# Editing a nanobody against a mycobacterial ChsH2 OB-fold protein

The target is the ChsH2 C-terminal OB-fold domain-containing protein from Mycobacterium.

Target sequence: MPSEFETELVAEGLFTWPSDEPQLIGSERDGVVSFPARPGDPTVLLHRRGKLWGFTTQEFRPPSPPYDGNDTADTFQPFAIGYVELDGQLFVQSRFTVSDPSQLRIGQEMELRIVPYTTRSDGTEVLTFAFAPVEGNSND

Starting nanobody, numbered sequentially rather than by an antibody scheme: EVQLVESGGGLVQAGESLRLSCAASGSISGFDPAGWYRQPPGKQREGVAAIMEDGNTNYAESVKGRFAISKANAKNTVYLQMNSLRPEDTAVYYCKVLRGIHAYWGQGTQVTVSS

In silico complex, binder last:
């Protein structure tokens, strides 16, 4: 009888949440930006937009562990994972919101989204981050 | 620290081929992703090709089927094979390697394709 959903984050301190404009939380020490944030280092908010550097696809359910999606080989949905260059900061490894690799091309503009990652057996929805292609107005 | 040096550029005629090399100093593992970018005259830098840690490759639409990126891990070298070159491929080509969270760029090599 699940009448409501609880929400958790995949990990604390990865991104600002709740927020109308979430941002990834990194660290900056000695001019070097890193992600995830390191305990004890000054934090910095990362850009919401960047450019797709490169990607690969996961066509079949990965070994579990470390994969912990709540699916089976028959219900697994392929996904893309790769790197987004956040100008002046760093490269972030991320899943992408599109699963069709033909909808991704290197250099395209990408924007941060907070998305469902999995649902636990008690109905708790776990949120993570991903990047999405920016539609319509890319001139780069 | 990683230092990248591109080579293999030059002047060629349309339809010819070139192979660019990007030699890396320091330790670059075969699992670091690598890529090539180019800056045509008077235009913004654009991505050309990338090779991921798992060996997957991505290409800009304008070069698919003509260019091939590869990596020789034992030589710490990334290659770009450029076939069927066209005048619009004229650009300075830059190698880029990701080491951890840091990107490293070479100084570039000029490729000029005459019609």
């Amino acid at each position: 009888m699940p009448s409501e959903f609880e929400t958790e984050l995949v990990a604390e301190g990865l991104f600002t949440w709740p927020s109308d404009e979430p941002q990834l939380i990194g660290s900056e020490r000695d001019g070097v930006v890193s992600f995830p944030a390191r305990p004890g280092d000054p934090t910095v908010l990362l850009h919401r937009r960047g450019k797709l550097w490169g990607f690969t696809t996961q066509e079949f359910r990965p070994p579990s562990p470390p994969y912990d999606g709540n699916d089976t080989a028959d219900t697994f949905q392929p996904f893309a994972i790769g790197y987004v260059e956040l100008d002046g900061q760093l490269f972030v490894q991320s899943r992408f919101t599109v699963s069709d690799p033909s909808q991704l091309r290197i250099g395209q503009e990408m924007e941060l989204r907070i998305v469902p990652y999995t649902t636990r057996s008690d109905g708790t929805e776990v949120l993570t981050f991903a990047f999405a292609p920016v539609e319509g107005n890319s001139n780069d | 620290e990683v230092q990248l040096v591109e080579s293999g550029g030059g002047l060629v005629q349309a339809g010819e081929s070139l192979r660019l090399s990007c030699a890396a100093s320091g330790s670059i593992s075969g699992f670091d992703p690598a890529g090539w970018y180019r800056q045509p005259p008077g235009k913004q830098r654009e991505g050309v090709a990338a090779i991921m840690e798992d060996g997957n490759t991505n290409y800009a639409e304008s070069v698919k089927g003509r260019f091939a990126i590869s990596k020789a891990n034992a030589k710490n070298t990334v290659y770009l094979q450029m076939n069927s070159l066209r005048p619009e491929d004229t650009a300075v080509y830059y190698c880029k390697v990701l080491r951890g969270i840091h990107a490293y760029w070479g100084q570039g090599t000029q490729v000029t394709v005459s019609s």

All structures and effects described here come from computation, not from experiment.

## N58→I

Q: The binder's N58, in CDR2, hydrogen-bonds to the backbone of target F55 and rests against target F55 and I106. If I introduce N58→I, does predicted binding go down?

A: Yes, it drops sharply, and the mutant has no reliable placement on the target. Isoleucine is similar in size to asparagine, but its side chain cannot hydrogen-bond, which is the likely problem. The starting nanobody remains the parent sequence, the best design so far and the base for further edits.

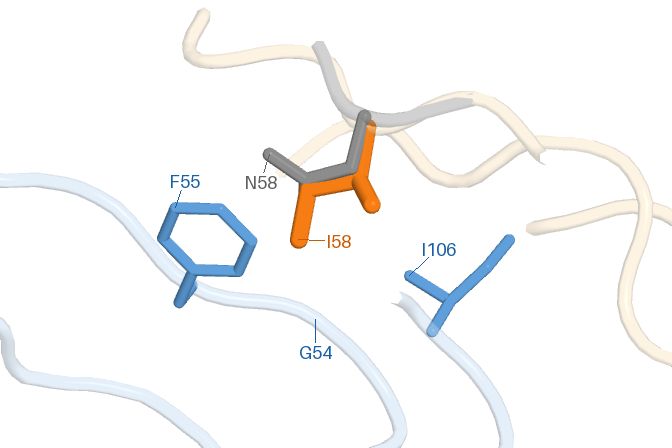
N58→I laid onto the parent's pose, with the old side chain in gray, the new one in orange and target G54, F55 and I106 in blue. Dashes in these pictures mark polar contacts in a single prediction; the text goes by what most predictions agree on, which may be fewer bonds.

## A50→Y

Q: The binder's A50, in CDR2, only grazes target W53, G54 and I106. Which predicted bin does A50→Y belong in: stronger binder, weaker binder or no change?

A: A much weaker binder is predicted, so the edit is dropped. No dependable pose emerges. A methyl group already reaches the target here, so a tyrosine ring probably lacks room.

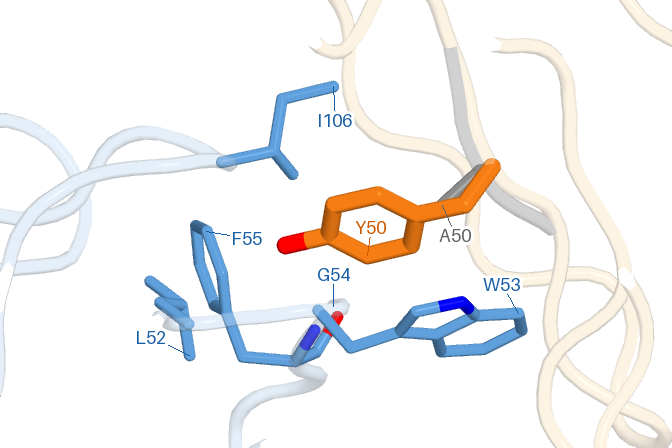
A50→Y laid onto the parent's pose, beside target W53, G54, F55 and I106.

## M52→R/N56→Y/K96→T/L98→I

Q: In the binder's CDR2, M52 lies against target G54, F55 and Y83, while N56 contacts target T56 and hydrogen-bonds to the F55 backbone. In CDR3, K96 forms a salt bridge with target E85 and touches W53 and F91, while L98 meets target Y83 and F91. How does predicted affinity change with M52→R/N56→Y/K96→T/L98→I?

A: It falls steeply, and the parent sequence stays. The new contacts are uncertain. A charged arginine may sit poorly among the aromatic rings that methionine covers, but no single edit can be blamed.

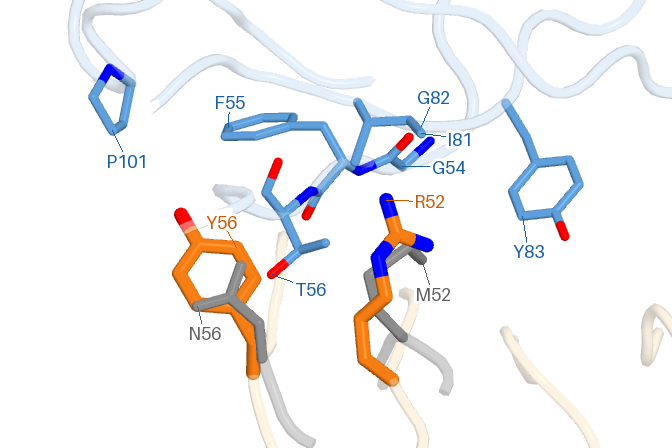
M52→R/N56→Y, with target residues including G54, F55, T56 and Y83.

## D54→N

Q: The binder's D54, in CDR2, touches target T56 and hydrogen-bonds to it. If I introduce D54→N, does modelled binding go down?

A: Yes, it drops, the pose becomes uncertain, and the edit is set aside. Asparagine keeps the shape but removes the charge, so the threonine hydroxyl may prefer a carboxylate as its partner.

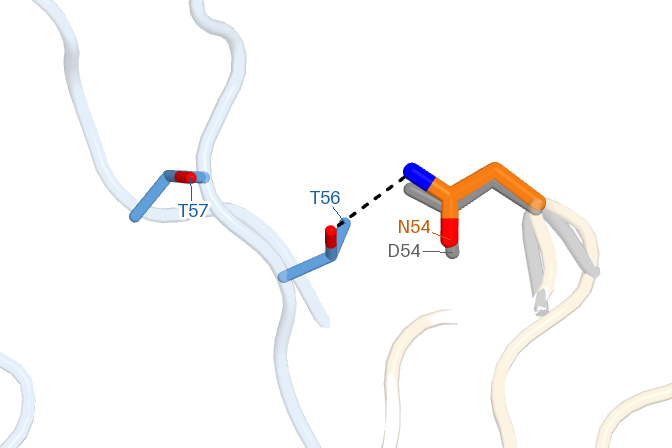
D54→N beside target T56 and T57.

## E53→L/N58→R/L98→I/I101→L

Q: The binder's E53 hydrogen-bonds to target Y83, and its N58 to the target's F55 backbone. In CDR3, L98 contacts target Y83 and F91, and I101 contacts target S34 and L90. Is E53→L/N58→R/L98→I/I101→L predicted to be stronger, weaker or unchanged?

A: Far weaker in the prediction, with no settled pose, so the parent sequence stands. Replacing N58 could be enough, given N58→I, although leucine at 53 also gives up a hydrogen-bonding group.

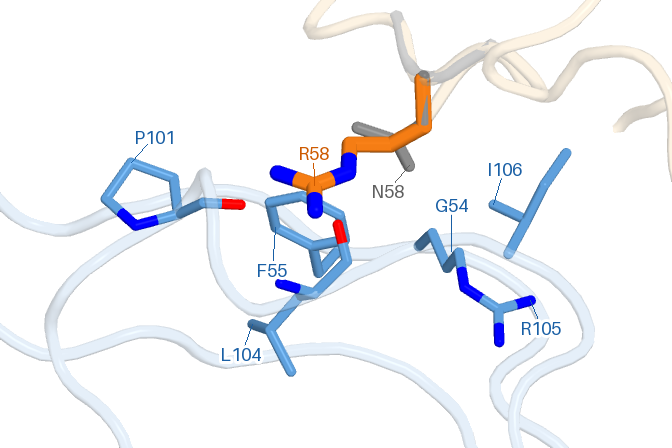
N58→R laid onto the parent's pose, with target residues including F55, R105 and I106.

## N56→I/Y59→F/H102→Q/A103→G

Q: The binder's N56 contacts target T56 and hydrogen-bonds to the F55 backbone, while its Y59 brushes target I106. In CDR3, H102 rests on target V32 and A103 on target F91. What does N56→I/Y59→F/H102→Q/A103→G do to predicted affinity?

A: Predicted affinity rises, and this mutant becomes the parent sequence. I56 still meets target T56 but loses the hydrogen bond. F59, Q102 and G103 only skim target I106, V32 and F91, respectively, and binder K96 loses its contact with target W53. These contacts do not explain the gain, and the credit cannot go to any one edit.

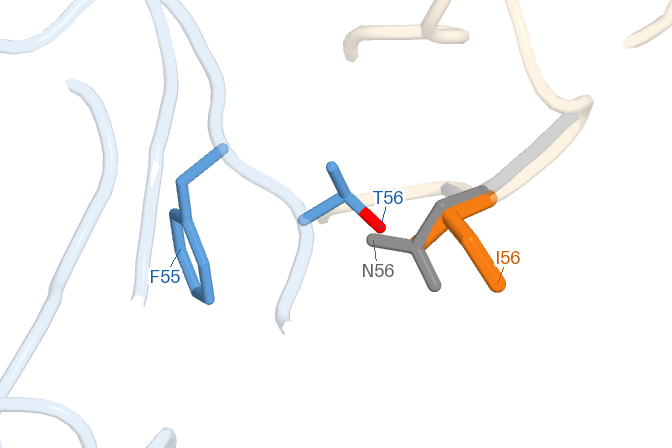
N56→I beside target F55 and T56.

## G35→T

Q: The binder's G35, in CDR1, lies just within reach of target W53. If I introduce G35→T, does predicted binding go down?

A: Yes, it drops a long way, and glycine stays. The mutant cannot be placed with confidence. A branched side chain may crowd the tryptophan or disturb the nanobody's own packing.

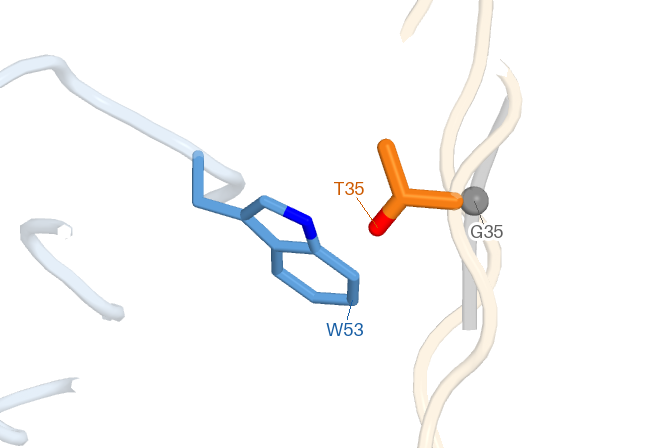
G35→T laid onto the parent's pose, next to target W53.

## Q102→F

Q: The binder's Q102 makes only glancing contact with target V32. Where does the prediction sort Q102→F: stronger binder, weaker binder or no change?

A: A much weaker binder is expected, so glutamine is kept. A ring could in principle cover the hydrophobic valine, but no reliable complex results. This part of CDR3 may not accommodate so large a nonpolar group.

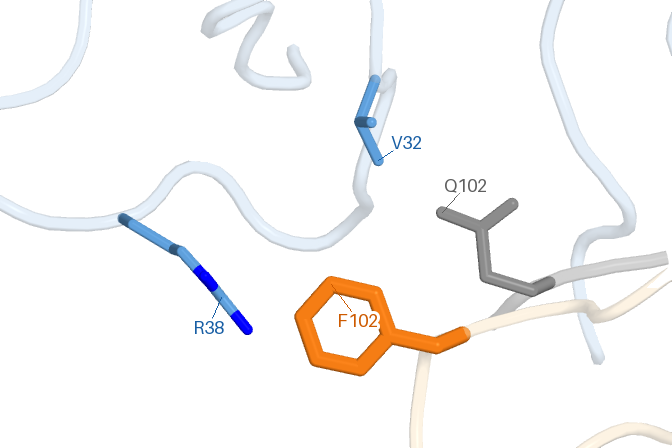
Q102→F with target V32 and R38.

## A34→W

Q: The binder's A34, in CDR1, lightly touches target W53. How does predicted affinity respond to A34→W?

A: It falls heavily, and the edit is discarded. With the pose unresolved, the cause is a guess: the bulky indole may distort the binder where it approaches target W53.

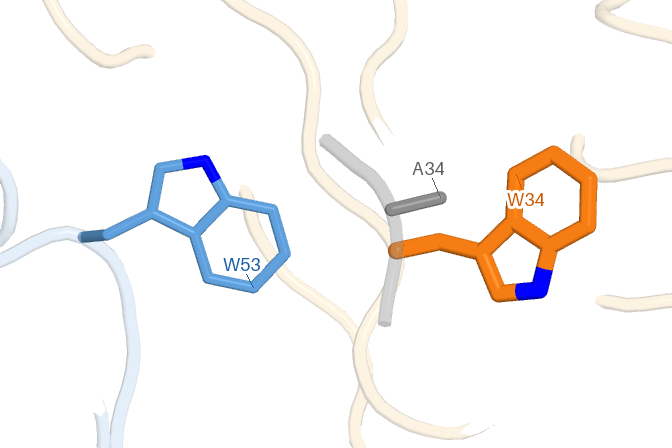
A34→W near target W53.

## L98→Y

Q: The binder's L98, in CDR3, nestles against target Y83 and F91. If I introduce L98→Y, does computed binding go down?

A: Yes, by a wide margin, so leucine remains. No trustworthy pose is found. Leucine probably fits between these rings in a way that a longer, flatter side chain with a polar tip cannot.

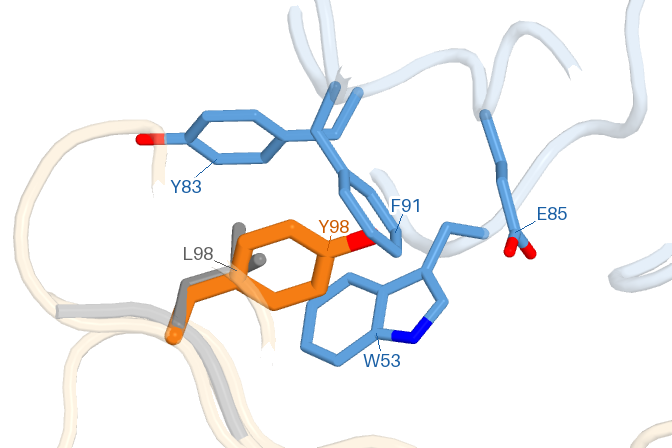
L98→Y laid onto the parent's pose, among target W53, Y83, E85 and F91.

## N58→D

Q: The binder's N58 still hydrogen-bonds to the target's F55 backbone and contacts F55 and I106. Is N58→D expected to give a stronger binder, a weaker binder or no change?

A: A far weaker binder is predicted, with no clear placement, and the parent sequence is unchanged. Aspartate matches asparagine's shape but adds a charge and lacks the amide NH2. This suggests that the site needs a neutral hydrogen-bond donor.

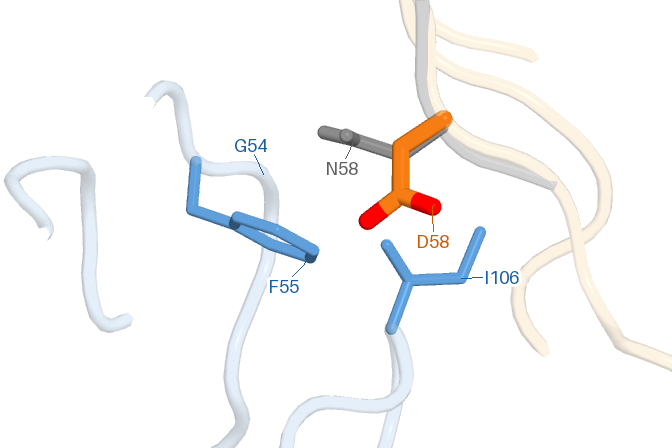
N58→D laid onto the parent's pose, with target G54, F55 and I106.

## F59→L

Q: The binder's F59, in CDR2, only brushes target I106. What change in predicted affinity results from F59→L?

A: Predicted affinity holds about steady, and the parent sequence keeps phenylalanine. Leucine makes the same faint contact, so the ring probably contributes little at this edge of the interface.

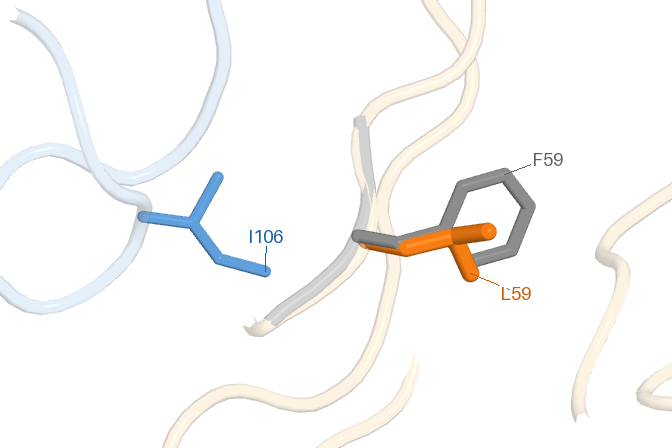
F59→L next to target I106.

## G35→D/N58→H/F59→H/I101→L

Q: The binder's G35 and F59 graze target W53 and I106, respectively. Its N58 bonds to the target's F55 backbone, and its I101 leans on target S34. If I introduce G35→D/N58→H/F59→H/I101→L, does predicted binding go down?

A: Yes, it drops severely, and none of the edits is kept. The contacts cannot be read reliably. Positions 35 and 58 are plausible culprits, since single edits at each are damaging, but this mutant does not separate the effects.

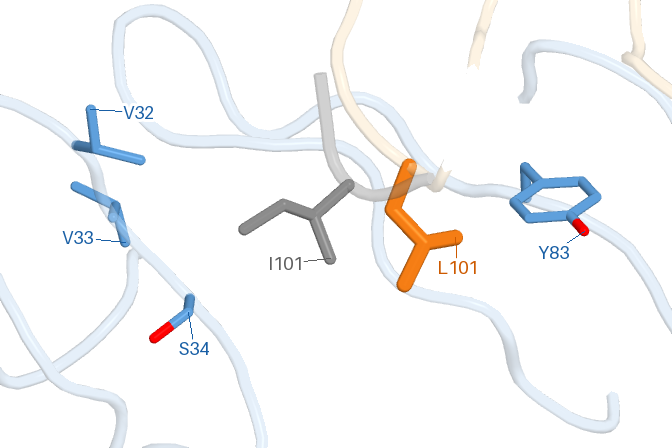
I101→L laid onto the parent's pose, with target V32, V33, S34 and Y83.

## I101→N

Q: The binder's I101, in CDR3, sits against target S34. Which predicted bin fits I101→N: stronger binder, weaker binder or no change?

A: A stronger binder is predicted, and this becomes the parent sequence. N101 contacts target L90 and hydrogen-bonds to the F91 backbone through both its side chain and its own backbone. Binder Q102 also gains a hydrogen bond to the backbone of target V33. The small amide probably helps the loop pair with exposed backbone groups on the target's strands, which a hydrocarbon side chain cannot satisfy.

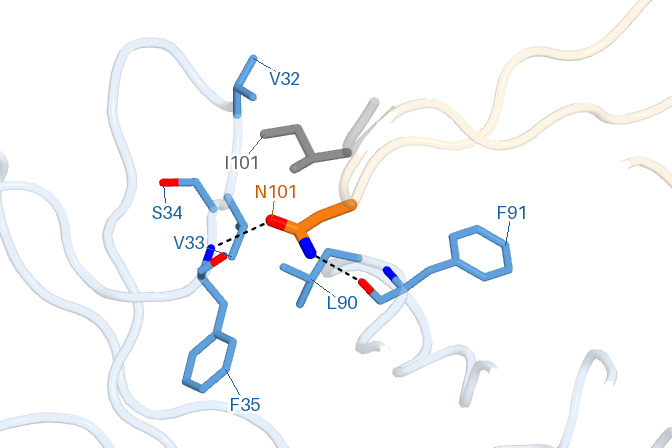
I101→N with target V32, V33, S34, F35, L90 and F91.

## K96→G

Q: The binder's K96, in CDR3, forms a salt bridge with target E85 and lies against target F91. How does K96→G change predicted affinity?

A: Predicted affinity rises, and the edit joins the parent sequence. G96 has no lasting contact with the target, but binder R45, in the framework, now forms a salt bridge with target E85. Removing the lysine may let the surfaces settle together while arginine takes over the charge pairing.

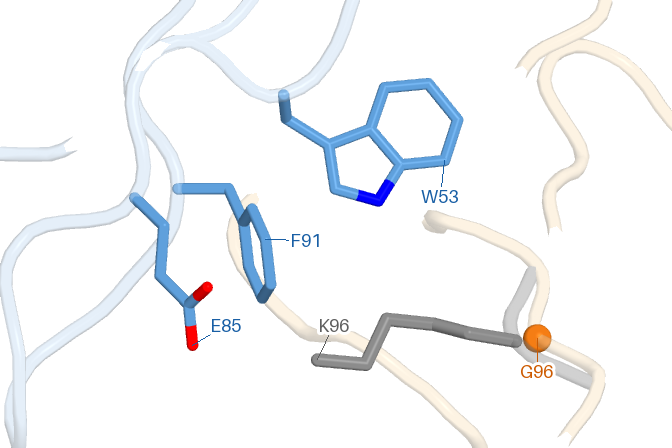
K96→G with target W53, E85 and F91.

## N58→Q

Q: The binder's N58 retains its bond to the target's F55 backbone and its contacts with F55 and I106. If I introduce N58→Q, does modelled binding go down?

A: Yes, it drops, so asparagine stays. Glutamine preserves the hydrogen bond and the same neighbors, so the contacts alone do not explain the loss. Its amide may be why it fares less badly than isoleucine or aspartate, while its extra methylene may strain the fit.

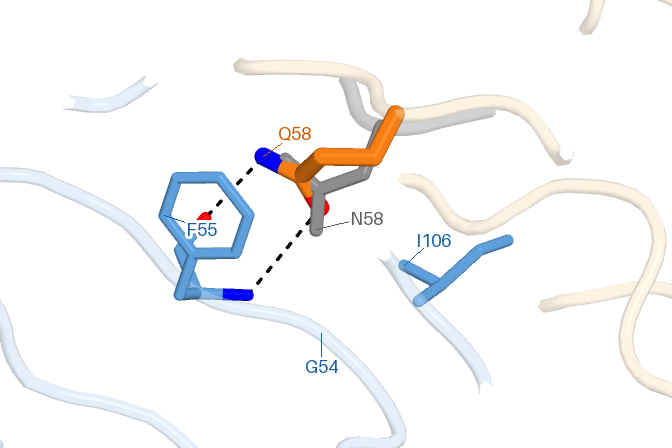
N58→Q beside target G54, F55 and I106.

## N58→Y

Q: With binder N58 again bonded to the target's F55 backbone and lying against I106, is N58→Y predicted to give a stronger binder, a weaker binder or no change?

A: A much weaker binder is predicted, without a dependable pose, and the edit is left out. Tyrosine's hydroxyl can donate a hydrogen bond, but it probably sits too far out, on too bulky a ring, to replace the short amide.

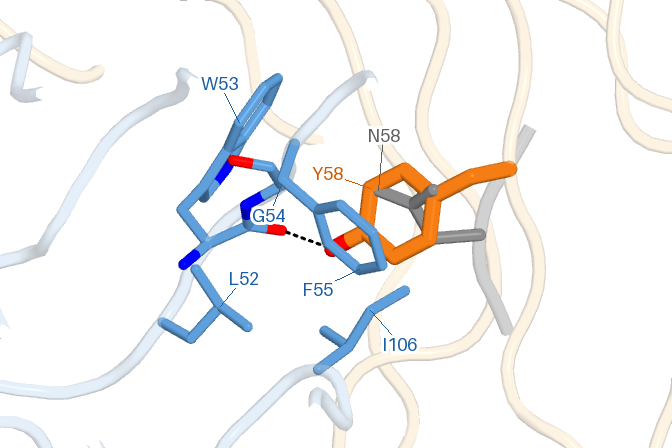
N58→Y with target L52, W53, G54, F55 and I106.

## The resulting design and what the target wants

The best design overall carries N56→I/Y59→F/K96→G/I101→N/H102→Q/A103→G. It is predicted to bind far better than the starting nanobody, and its interface is modelled with confidence.

Final sequence: EVQLVESGGGLVQAGESLRLSCAASGSISGFDPAGWYRQPPGKQREGVAAIMEDGITNFAESVKGRFAISKANAKNTVYLQMNSLRPEDTAVYYCGVLRGNQGYWGQGTQVTVSS

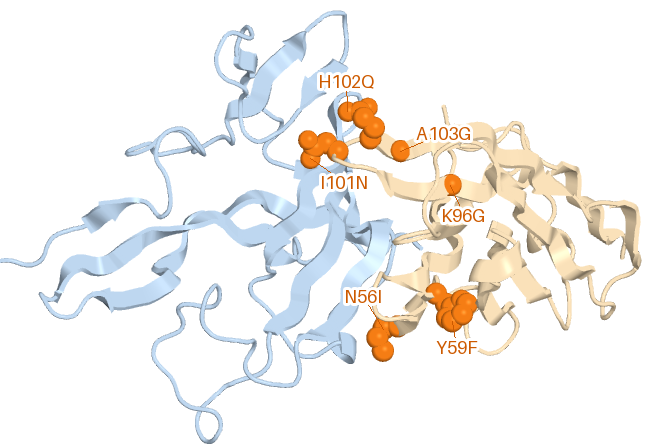
The whole final complex, with the target in pale blue, the binder in pale orange and the side chains that differ from the start as orange spheres.

The predictions favor a snug nonpolar cover for the target's aromatic residues W53, F55, Y83 and F91. Binder P33, A50, M52 and L98 supply it, along with framework W105, while I56 rests on target T56.

Around this patch, they favor well-placed polar groups. Asparagine at binder position 58 bonds to the target's F55 backbone, and asparagine at 101 to the F35 and F91 backbones. Binder Q102 reaches the backbone of target V33, E53 bonds to target Y83, and D54 to target T56, where the acid does better than the amide. Glycine is preferred to lysine at 96, with binder R45 pairing with target E85 instead. Position 59 accepts leucine about as well as phenylalanine.

The predictions argue against replacing binder N58, even with a close relative, against enlarging A34, G35 or A50 near target W53, and against tyrosine at 98 or phenylalanine at 102. Overall, they favor small residues where the target's tryptophan comes close, aliphatic side chains over its rings, and short amides facing its exposed backbone.